User: An arginine on one of the target's strands meets the starting antibody through its charge, its long side chain and its backbone. The target is tRNA(Ile)-lysidine synthase from Cupriavidus, possibly just one domain, and the binder is an Fv.

Target sequence: MRLDWRGEARIVVPAWRGELHFFRDDTFGVPEAVLRQPLRLAARSGGERIVLRPGGPARALKQACQEAGIPAWRRAWLPLLWSGDTLVLAAGLGMHRRWPDAPAAPRWRVEWHARPPSVAMAPH

Starting Fv: VH: EVQLVESGGGLVQPGGSLRLSCAASGFTFSDYWMHWVRQAPGKGLEWVASIYPSSGSTYYADSVKGRFTISADTSKNTAYLQMNSLRAEDTAVYYCARDNGAAFAYWGQGTLVTVSS VL: DIQMTQSPSSLSASVGDRVTITCRASQRGYDIDSLAWYQQKPGKAPKLLIYSAYDLQSGVPSRFSGSRSGTDFTLTISSLQPEDFATYYCQQKYYPPYWTFGQGTKVEIK

This is the structural model for those sequences.
């Protein structure tokens, strides 16, 4: 699924039952230039890696989900935000935090917000 | 040098109205979420309202929804809190705060609102 | 509604002690590490210490640290100093976004 960010505070994604929210964050945020490129929201396909901590190692996404207690059935449908071949966000885990060649500012925190259950539970 | 200065607090009767201002400087005002947080005397912190000035998106705590309106004037680098139908439980020090993406990194010194007959 | 429960509500400790404060969310936030810690001294505005559960705000002494286990978050002061006498609040962000604070923990120096 393709998306374009034009500086909005949020992008509603009904097909994925959620929203992307954006907050200015010049310390650990995603560089604006990365977000201004064509974006892609996709499910896991395997082999993804992400840096979730400043100065931390790149981690296999599967292992990060396991350590976070994300169930196996949810990992298959976990929304991932891409800018080209760069993983920007793994929903529920956080943003990629290593941007060595990017300007210090402006940067943006990107969050995925699943639509909360508000009434009856969906059947399985 | 981020600075936030609240003003407009005072004594008001129940049912009355008051408008608070938060003058901001030292950052690109339209790019940052702005928040109002209140603290009743001897009590904890309570989030009240938030705005993203660039889009005008607003969010309110249930305790104030329908009575308070947050707004921003980007030409004046100022956020506002219009408080209507004031009640005694609205008595508090009101802070404005600027978001850093994850939390409220910068705070003003607060302005006192007293709702009393 | 998400509620943040802090414990203890108050404590007394001596200079040099290791102090821990716990914050529990009644529901999961949007992110696993979505929690902040603030310090507030009497008559002053709150000051951000920790955000994203682990990240130290610029200018905050390294004796402050944060951690998470499940939905339980902990603020640790490794060696309490006289200037650390204050009330501490946790805060979580949750959809759509809304923000909620814990009730506070008062730290008194013996």
């Amino acid at each position: 699924m393709r998306l374009d960010w034009r500086g909005e505070a949020r992008i509603v994604v009904p097909a994925w039952r959620g929203e992307l929210h954006f907050f200015r964050d010049d310390t650990f945020g995603v560089p604006e230039a990365v977000l201004r490129q064509p974006l892609r929201l996709a499910a896991r396909s395997g082999g993804e890696r992400i840096v979730l901590r400043p100065g931390g190692p790149a981690r296999a996404l599967k292992q990060a989900c396991q350590e976070a207690g994300i169930p196996a059935w949810r990992r298959a449908w976990l929304p991932l935000l891409w800018s080209g071949d760069t993983l920007v966000l793994a929903a529920g885990l956080g943003m990629h935090r290593r941007w060595p060649d990017a300007p210090a500012a402006p940067r943006w925190r990107v969050e995925w917000h699943a639509r909360p259950p508000s009434v009856a539970m969906a059947p399985h | 040098e981020v600075q936030l200065v609240e003003s407009g607090g005072g004594l008001v009767q129940p049912g009355g109205s008051l408008r608070l201002s938060c003058a901001a400087s030292g950052f690109t005002f339209s790019d940052y979420w702005m928040h109002w947080v209140r603290q009743a005397p001897g009590k904890g912190l309570e989030w009240v309202a938030s705005i993203y000035p660039s889009s005008g998106s607003t969010y309110y705590a249930d305790s104030v929804k329908g009575r308070f309106t947050i707004s921003a004037d980007t030409s004046k680098n100022t956020a506002y809190l219009q408080m209507n139908s004031l009640r005694a439980e609205d008595t508090a020090v009101y802070y404005c705060a600027r978001d850093n993406g994850a939390a409220f990194a910068y705070w003003g010194q607060g302005t006192l609102v007293t709702v009393s007959s | 509604d998400i509620q943040m429960t802090q414990s203890p509500s108050s404590l007394s400790a001596s200079v040099g002690d290791r102090v821990t404060i716990t914050c529990r969310a009644s529901q999961r936030g949007y992110d696993i590490d979505s929690l902040a810690w603030y310090q507030q001294k009497p008559g002053k505005a709150p000051k951000l210490l920790i955000y994203s559960a682990y990240d130290l705000q610029s200018g905050v002494p390294s004796r402050f640290s944060g951690s998470r286990s499940g939905t339980d978050f902990t603020l640790t002061i490794s060696s309490l100093q006289p200037e650390d006498f204050a009330t501490y609040y946790c805060q979580q962000k949750y959809y759509p976004p809304y923000w909620t604070f814990g009730q506070g923990t008062k730290v008194e120096i013996k």

How should I read the trials?

Model: All structures and binding effects here are computed, and none is measured. That arginine is target R24, with numbering sequential along each chain. Binder residues carry VH or VL, and each replacement is compared with the parent, the best design so far.

User: Trial 1 is G to M at VH position 101, in CDR-H3. The glycine's backbone hydrogen-bonds to target R109 and to the backbone of R24. How does predicted binding change?

Model: It erodes sharply, and the parent stays. The variant has no reliable placement on the target. Such a close backbone approach probably leaves little room for a side chain.

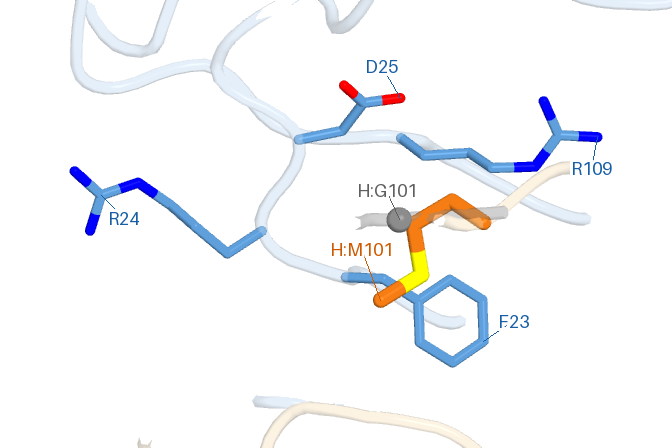
G to M at VH 101 near target F23, R24, D25 and R109, with the old side chain gray, the new one orange and target residues blue. Throughout, dashed lines are the polar contacts of just the one model drawn; the discussion ignores those that don't recur across predictions.

User: Trial 2 is Y to F at VH position 32, in CDR-H1. The tyrosine lies against target R24 and hydrogen-bonds to D26. Is the prediction better, worse or a tie?

Model: Better, so this becomes the parent. The ring still rests on R24, while the D26 bond goes with the hydroxyl. That bond may not have repaid the cost of stripping water from the polar groups.

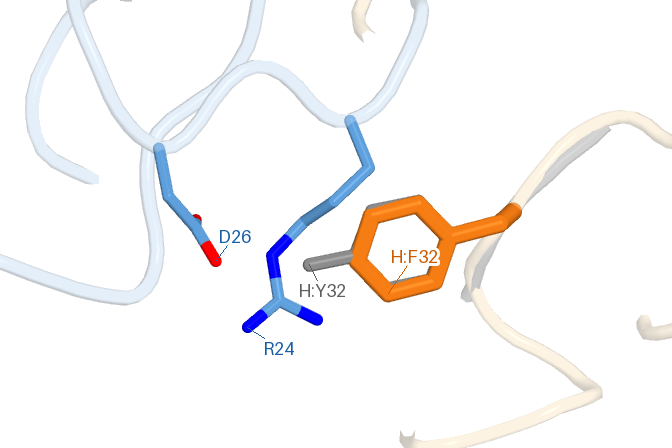
Y to F at VH 32, with target R24 and D26.

User: Trial 3 is N to S at VH position 100, in CDR-H3, where asparagine only grazes target R24 and D25. Does that weaken or strengthen modelled binding?

Model: It weakens it greatly, and the parent stays. Serine grazes the same residues, but VH W33 loses its hydrogen bond to the target F22 backbone, and VL P97 comes off target F23. Asparagine may help shape the loop, with effects beyond its own contacts.

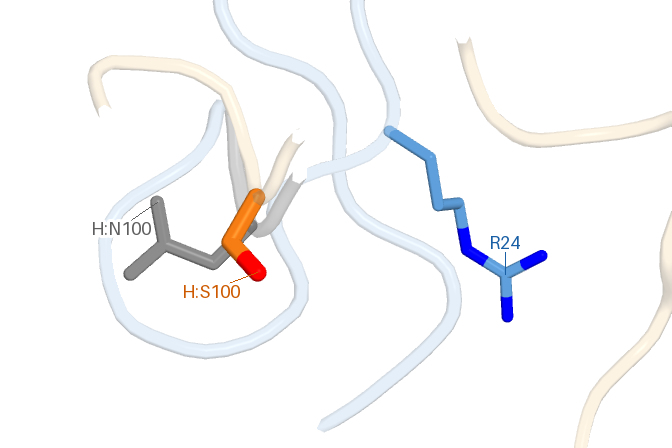
N to S at VH 100, with target R24.

User: Trial 4 is G to E at VH position 101, whose backbone pairs with that of target R24. Is predicted binding up, down or flat?

Model: Far down, so glycine remains. No dependable pose emerges, despite the arginines nearby. With both an oily and a charged side chain faring badly, the likely issue is space or a backbone shape that suits glycine.

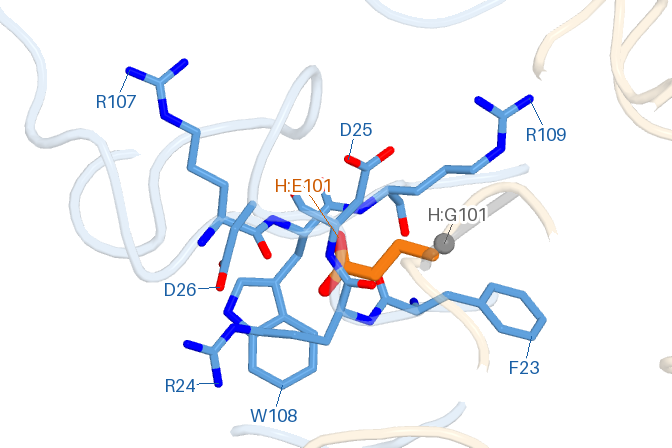
G to E at VH 101, laid onto the parent's pose, with target F23 to D26 and R107 to R109.

User: Trial 5 is P to Q at VL position 96, in CDR-L3. The proline lightly brushes target R10 and H21. Briefly, what is the expected effect on binding?

Model: It impairs it, and the parent stays. The new residue makes a backbone hydrogen bond to target H113 and touches M121, and VL Y30 gains bonds to target R109 and E111. However, VL Y95 loses its hold on target E19. Proline's rigidity may be what positions its neighbours.

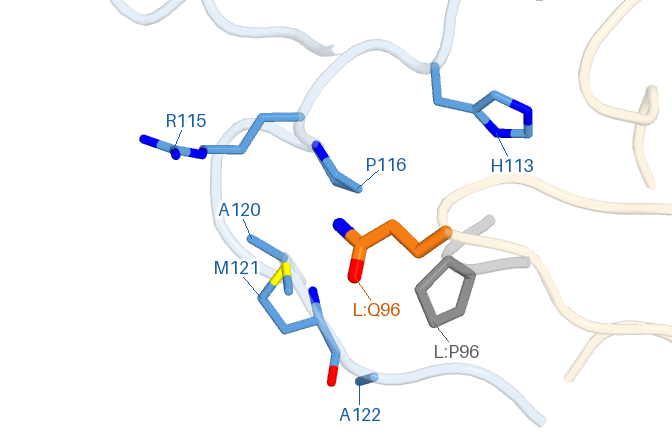
P to Q at VL 96, with target H113, R115, P116 and A120 to A122.

User: Trial 6 is P to I at that same lightly contacting VL position 96. What happens to predicted binding?

Model: It erodes severely, so proline stays. The complex cannot be modelled with confidence. A hydrophobic side chain is no substitute here, which again suggests that the ring's constraint on the backbone matters.

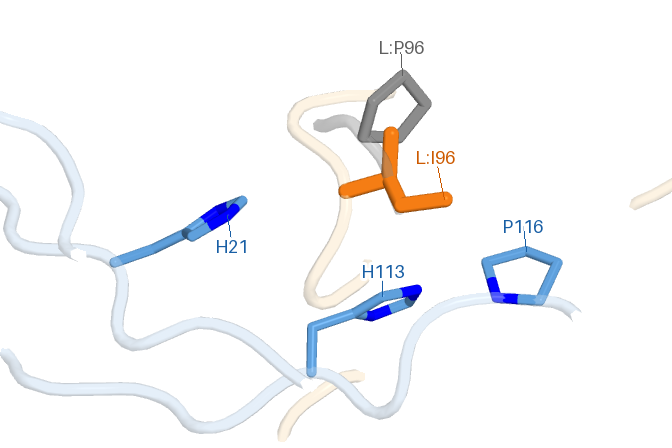
P to I at VL 96, laid onto the parent's pose, with target H21, H113 and P116.

User: Trial 7 is P to L at VL position 97, next door, where proline sits against target F23. Better, worse or a tie in the prediction?

Model: Better, and leucine joins VH F32 in the parent. It keeps the F23 contact, and VH W33 gains one with target A9, although VL K93 leaves F23 and VL Y95 leaves target E19. Leucine may fit the aromatic surface better or let the loop relax; the contacts do not settle which.

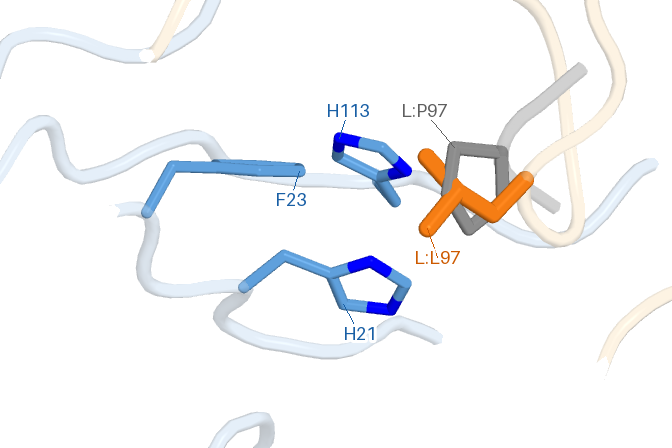
P to L at VL 97, with target H21, F23 and H113.

User: Trial 8 is A to G at VH position 102, in CDR-H3. The alanine leans on target R109. Is binding expected to weaken or strengthen?

Model: Strengthen, so the parent takes this glycine too. It only skims target F23, but the pose shifts. VL Y51 now contacts and hydrogen-bonds to target D25, and VL K93 returns to F23, while VH D31 leaves target W108 and VL Y30 leaves target H113. Removing the methyl plausibly lets the Fv settle more comfortably.

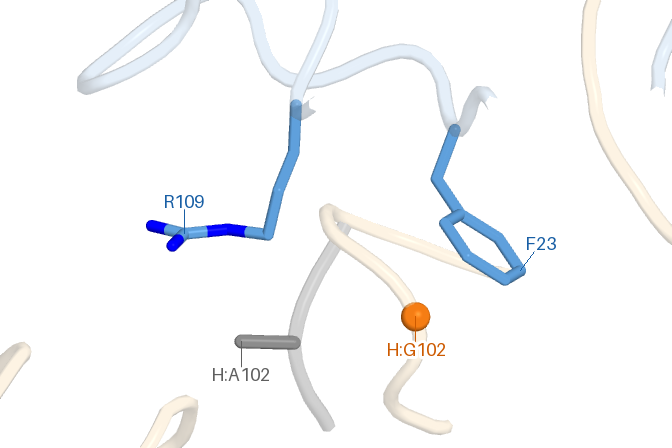
A to G at VH 102, with target F23 and R109.

User: Trial 9 is Y to D at VL position 95, in CDR-L3. The tyrosine spreads across target E19 and H113 to P116, hydrogen-bonding to R115. Up, down or flat for computed binding?

Model: Down, and the parent stays. Aspartate gives up that broad contact and places a negative charge near E19. Both probably cost something, and a new contact between VL W99 and target F23 does not compensate.

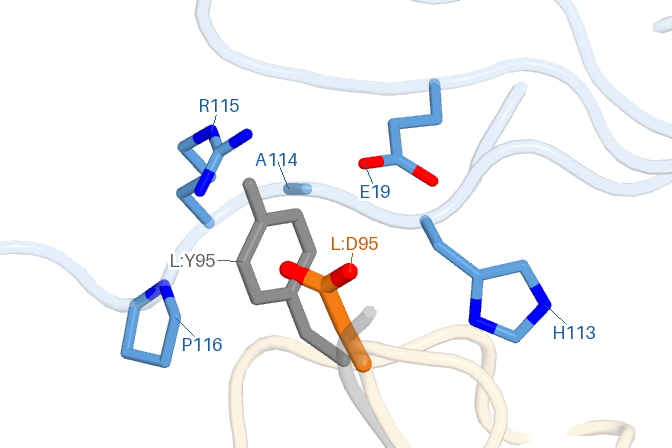
Y to D at VL 95, with target E19 and H113 to P116.

User: Trial 10 is W to M at VH position 33, in CDR-H1. The tryptophan covers target A9 and F23 and hydrogen-bonds to the F22 backbone. In brief, what is predicted for binding?

Model: It is impaired, so tryptophan stays. Methionine keeps only F23, and the pose moves. VH Y52 takes over the F22 bond and VH D31 takes the R24 backbone pairing from VH G101, while VL Y51 loses target D25. The indole's breadth and its NH donor seem to hold the original arrangement together.

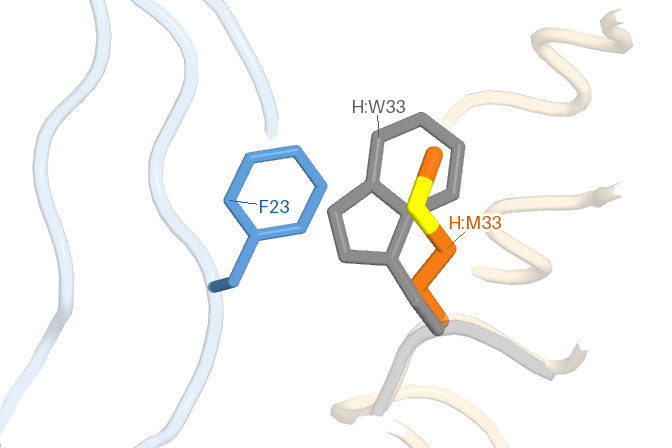
W to M at VH 33, with target F23 and the old binder laid onto the new pose.

User: Trial 11 is D to I at VL position 55, in CDR-L2. The aspartate touches target F28 and forms a salt bridge with R97. How does modelled binding respond?

Model: It stays about as it is, and the parent is kept. Isoleucine nestles against target F28 and P54, while VL D33 picks up a salt bridge to R97. Among other adjustments, VL I32 engages target G92 and L93, and VL Y51 leaves F28. Gains and losses appear to cancel.

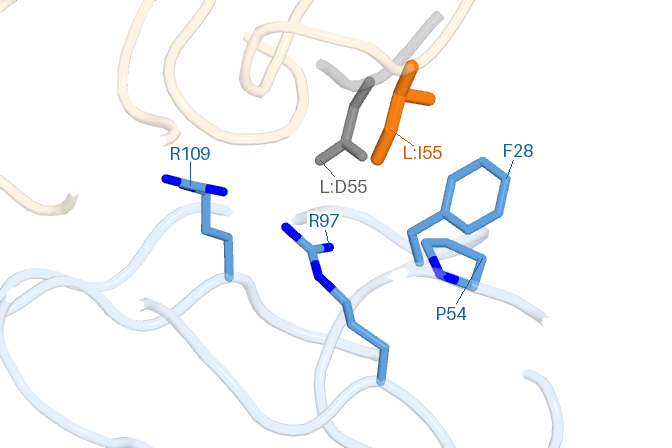
D to I at VL 55, with target F28, P54, R97 and R109.

User: Trial 12 is D to N at VL position 55, again beside target F28 and R97. Is that predicted to be better, worse or a tie?

Model: A tie, so aspartate stays. Asparagine keeps F28 and hydrogen-bonds to R97, and the VL D33 backbone gains a bond to target R109. Along with isoleucine, this suggests the charge here is dispensable.

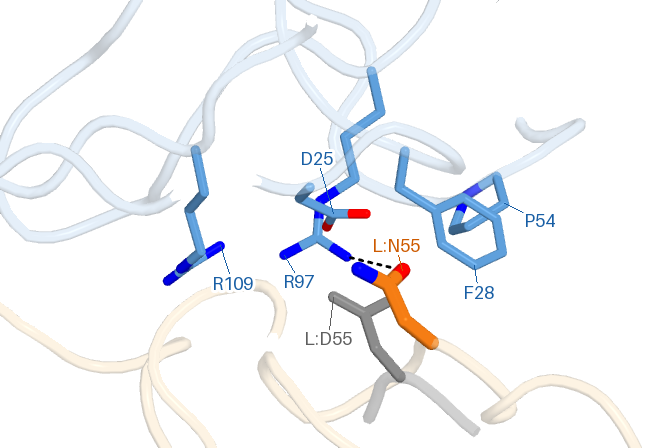
D to N at VL 55, with target D25, F28, P54, R97 and R109.

User: Trial 13 is L to M at VL position 97. In the current parent, leucine rests on target H21 and F23. Does predicted binding weaken or strengthen?

Model: Neither; it is steady, and leucine is kept. Methionine covers the same rings, probably about as well. VL K93 adds hydrogen bonds to target H21 and H113, and VH D31 regains target W108, without clear benefit.

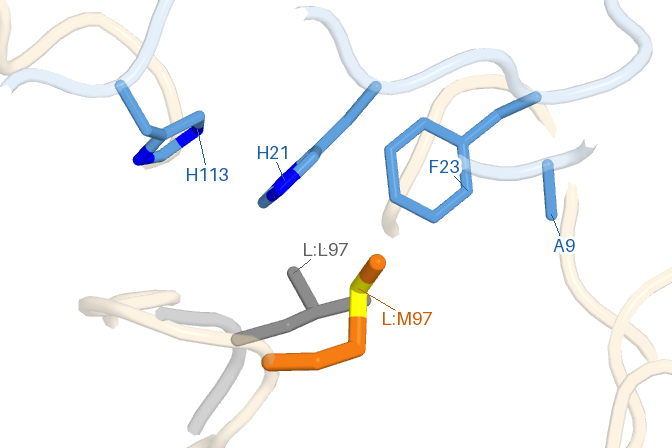
L to M at VL 97, with target A9, H21, F23 and H113.

User: Trial 14 is D to Y at VH position 99, in CDR-H3, where aspartate makes only glancing contact with target F23 and R24. Is expected binding up, down or flat?

Model: Steeply down, and the parent stays. Tyrosine presses against target F23, D25 and R109 and hydrogen-bonds to the latter two, but the pose shifts. Despite other new contacts, VH G101 loses its R24 backbone pairing, VH W33 leaves target A9, and VL Y51 loses its D25 bond. The bulky ring probably displaces interactions worth more than its own.

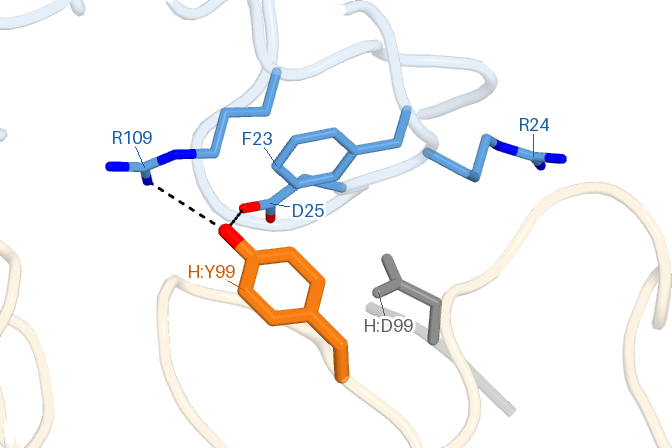
D to Y at VH 99, with target F23, R24, D25 and R109.

User: Trial 15 is L to F at VL position 97, against target H21 and F23. Briefly, what effect on binding is predicted?

Model: Essentially none, so leucine remains. Phenylalanine keeps both contacts and reaches target R10, while VL K93 bonds to target H21 and H113. This spot seems to accept hydrophobic side chains of varied shape without rewarding extra size.

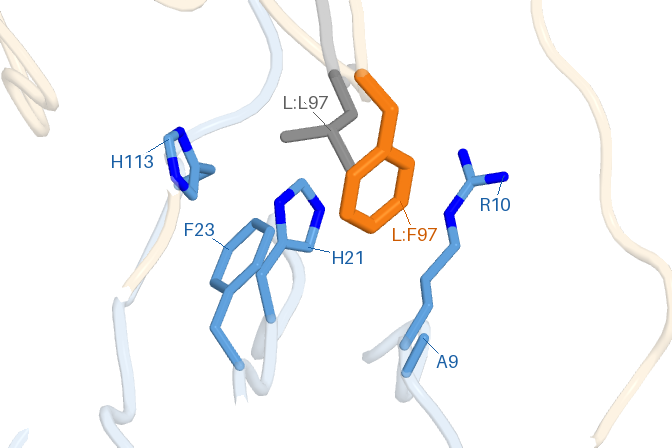
L to F at VL 97, with target A9, R10, H21, F23 and H113.

User: Trial 16 is Y to I at VL position 51, in the framework. The tyrosine lies against target D25 and F28 and hydrogen-bonds to D25. How does computed binding change?

Model: It is left much as it is, and the parent stays. Isoleucine keeps only F28, but VH N100 now bonds to target D25, which may offset the lost hydroxyl. Elsewhere, CDR-L1 gains hydrogen bonds while CDR-L3 gives up some contact with target E19 and H21.

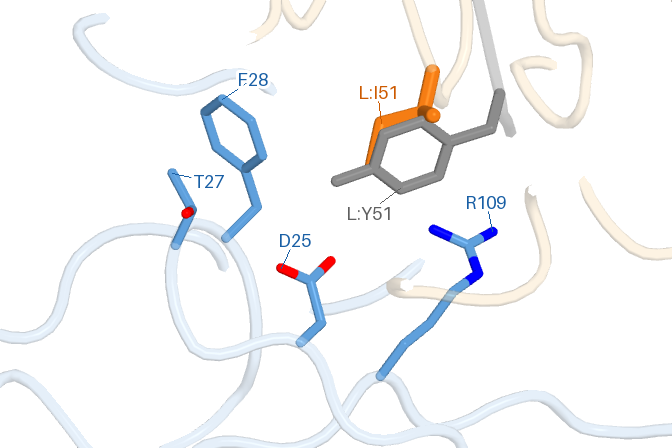
Y to I at VL 51, with target D25, T27, F28 and R109.

User: Which design is best overall?

Model: The parent from trial 8, with Y to F at VH 32, A to G at VH 102 and P to L at VL 97. It is predicted to bind far better than the start, with a confidently modelled interface.

Its sequence: VH: EVQLVESGGGLVQPGGSLRLSCAASGFTFSDFWMHWVRQAPGKGLEWVASIYPSSGSTYYADSVKGRFTISADTSKNTAYLQMNSLRAEDTAVYYCARDNGGAFAYWGQGTLVTVSS VL: DIQMTQSPSSLSASVGDRVTITCRASQRGYDIDSLAWYQQKPGKAPKLLIYSAYDLQSGVPSRFSGSRSGTDFTLTISSLQPEDFATYYCQQKYYPLYWTFGQGTKVEIK

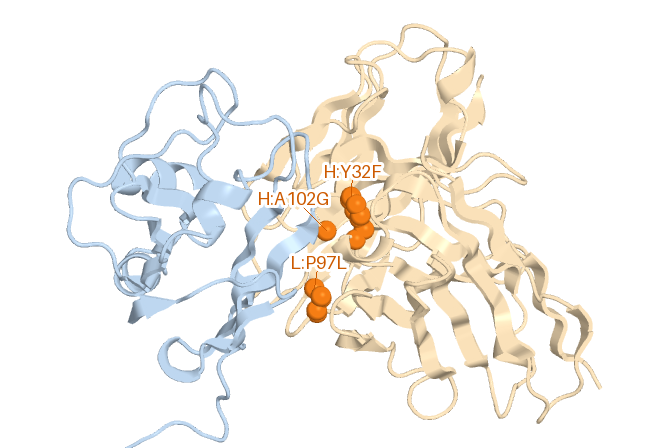
The whole final complex, with the target pale blue, the binder pale orange and side chains that differ from the start as orange spheres.

User: What does this target want from a binder?

Model: The predictions favor a close fit along the target strand from H21 to R24. That means glycine at VH 101 for backbone pairing, glycine beside it at VH 102, and tryptophan at VH 33 to cover F23 and bond to F22. Against R24, phenylalanine is preferred to tyrosine at VH 32; the salt bridge from VH D31 is present but untested.

In CDR-L3, they favor tyrosine at VL 95 across target H113 to P116, proline at VL 96, and leucine, methionine or phenylalanine at VL 97. Near target F28, VL 51 and VL 55 are more forgiving, and each accepts isoleucine.

The predictions argue against bulk at VH 99 or VH 101, trimming VH N100 to serine, and placing aspartate near target E19. Even residues that hardly touch the target can matter, probably by shaping the loops that do.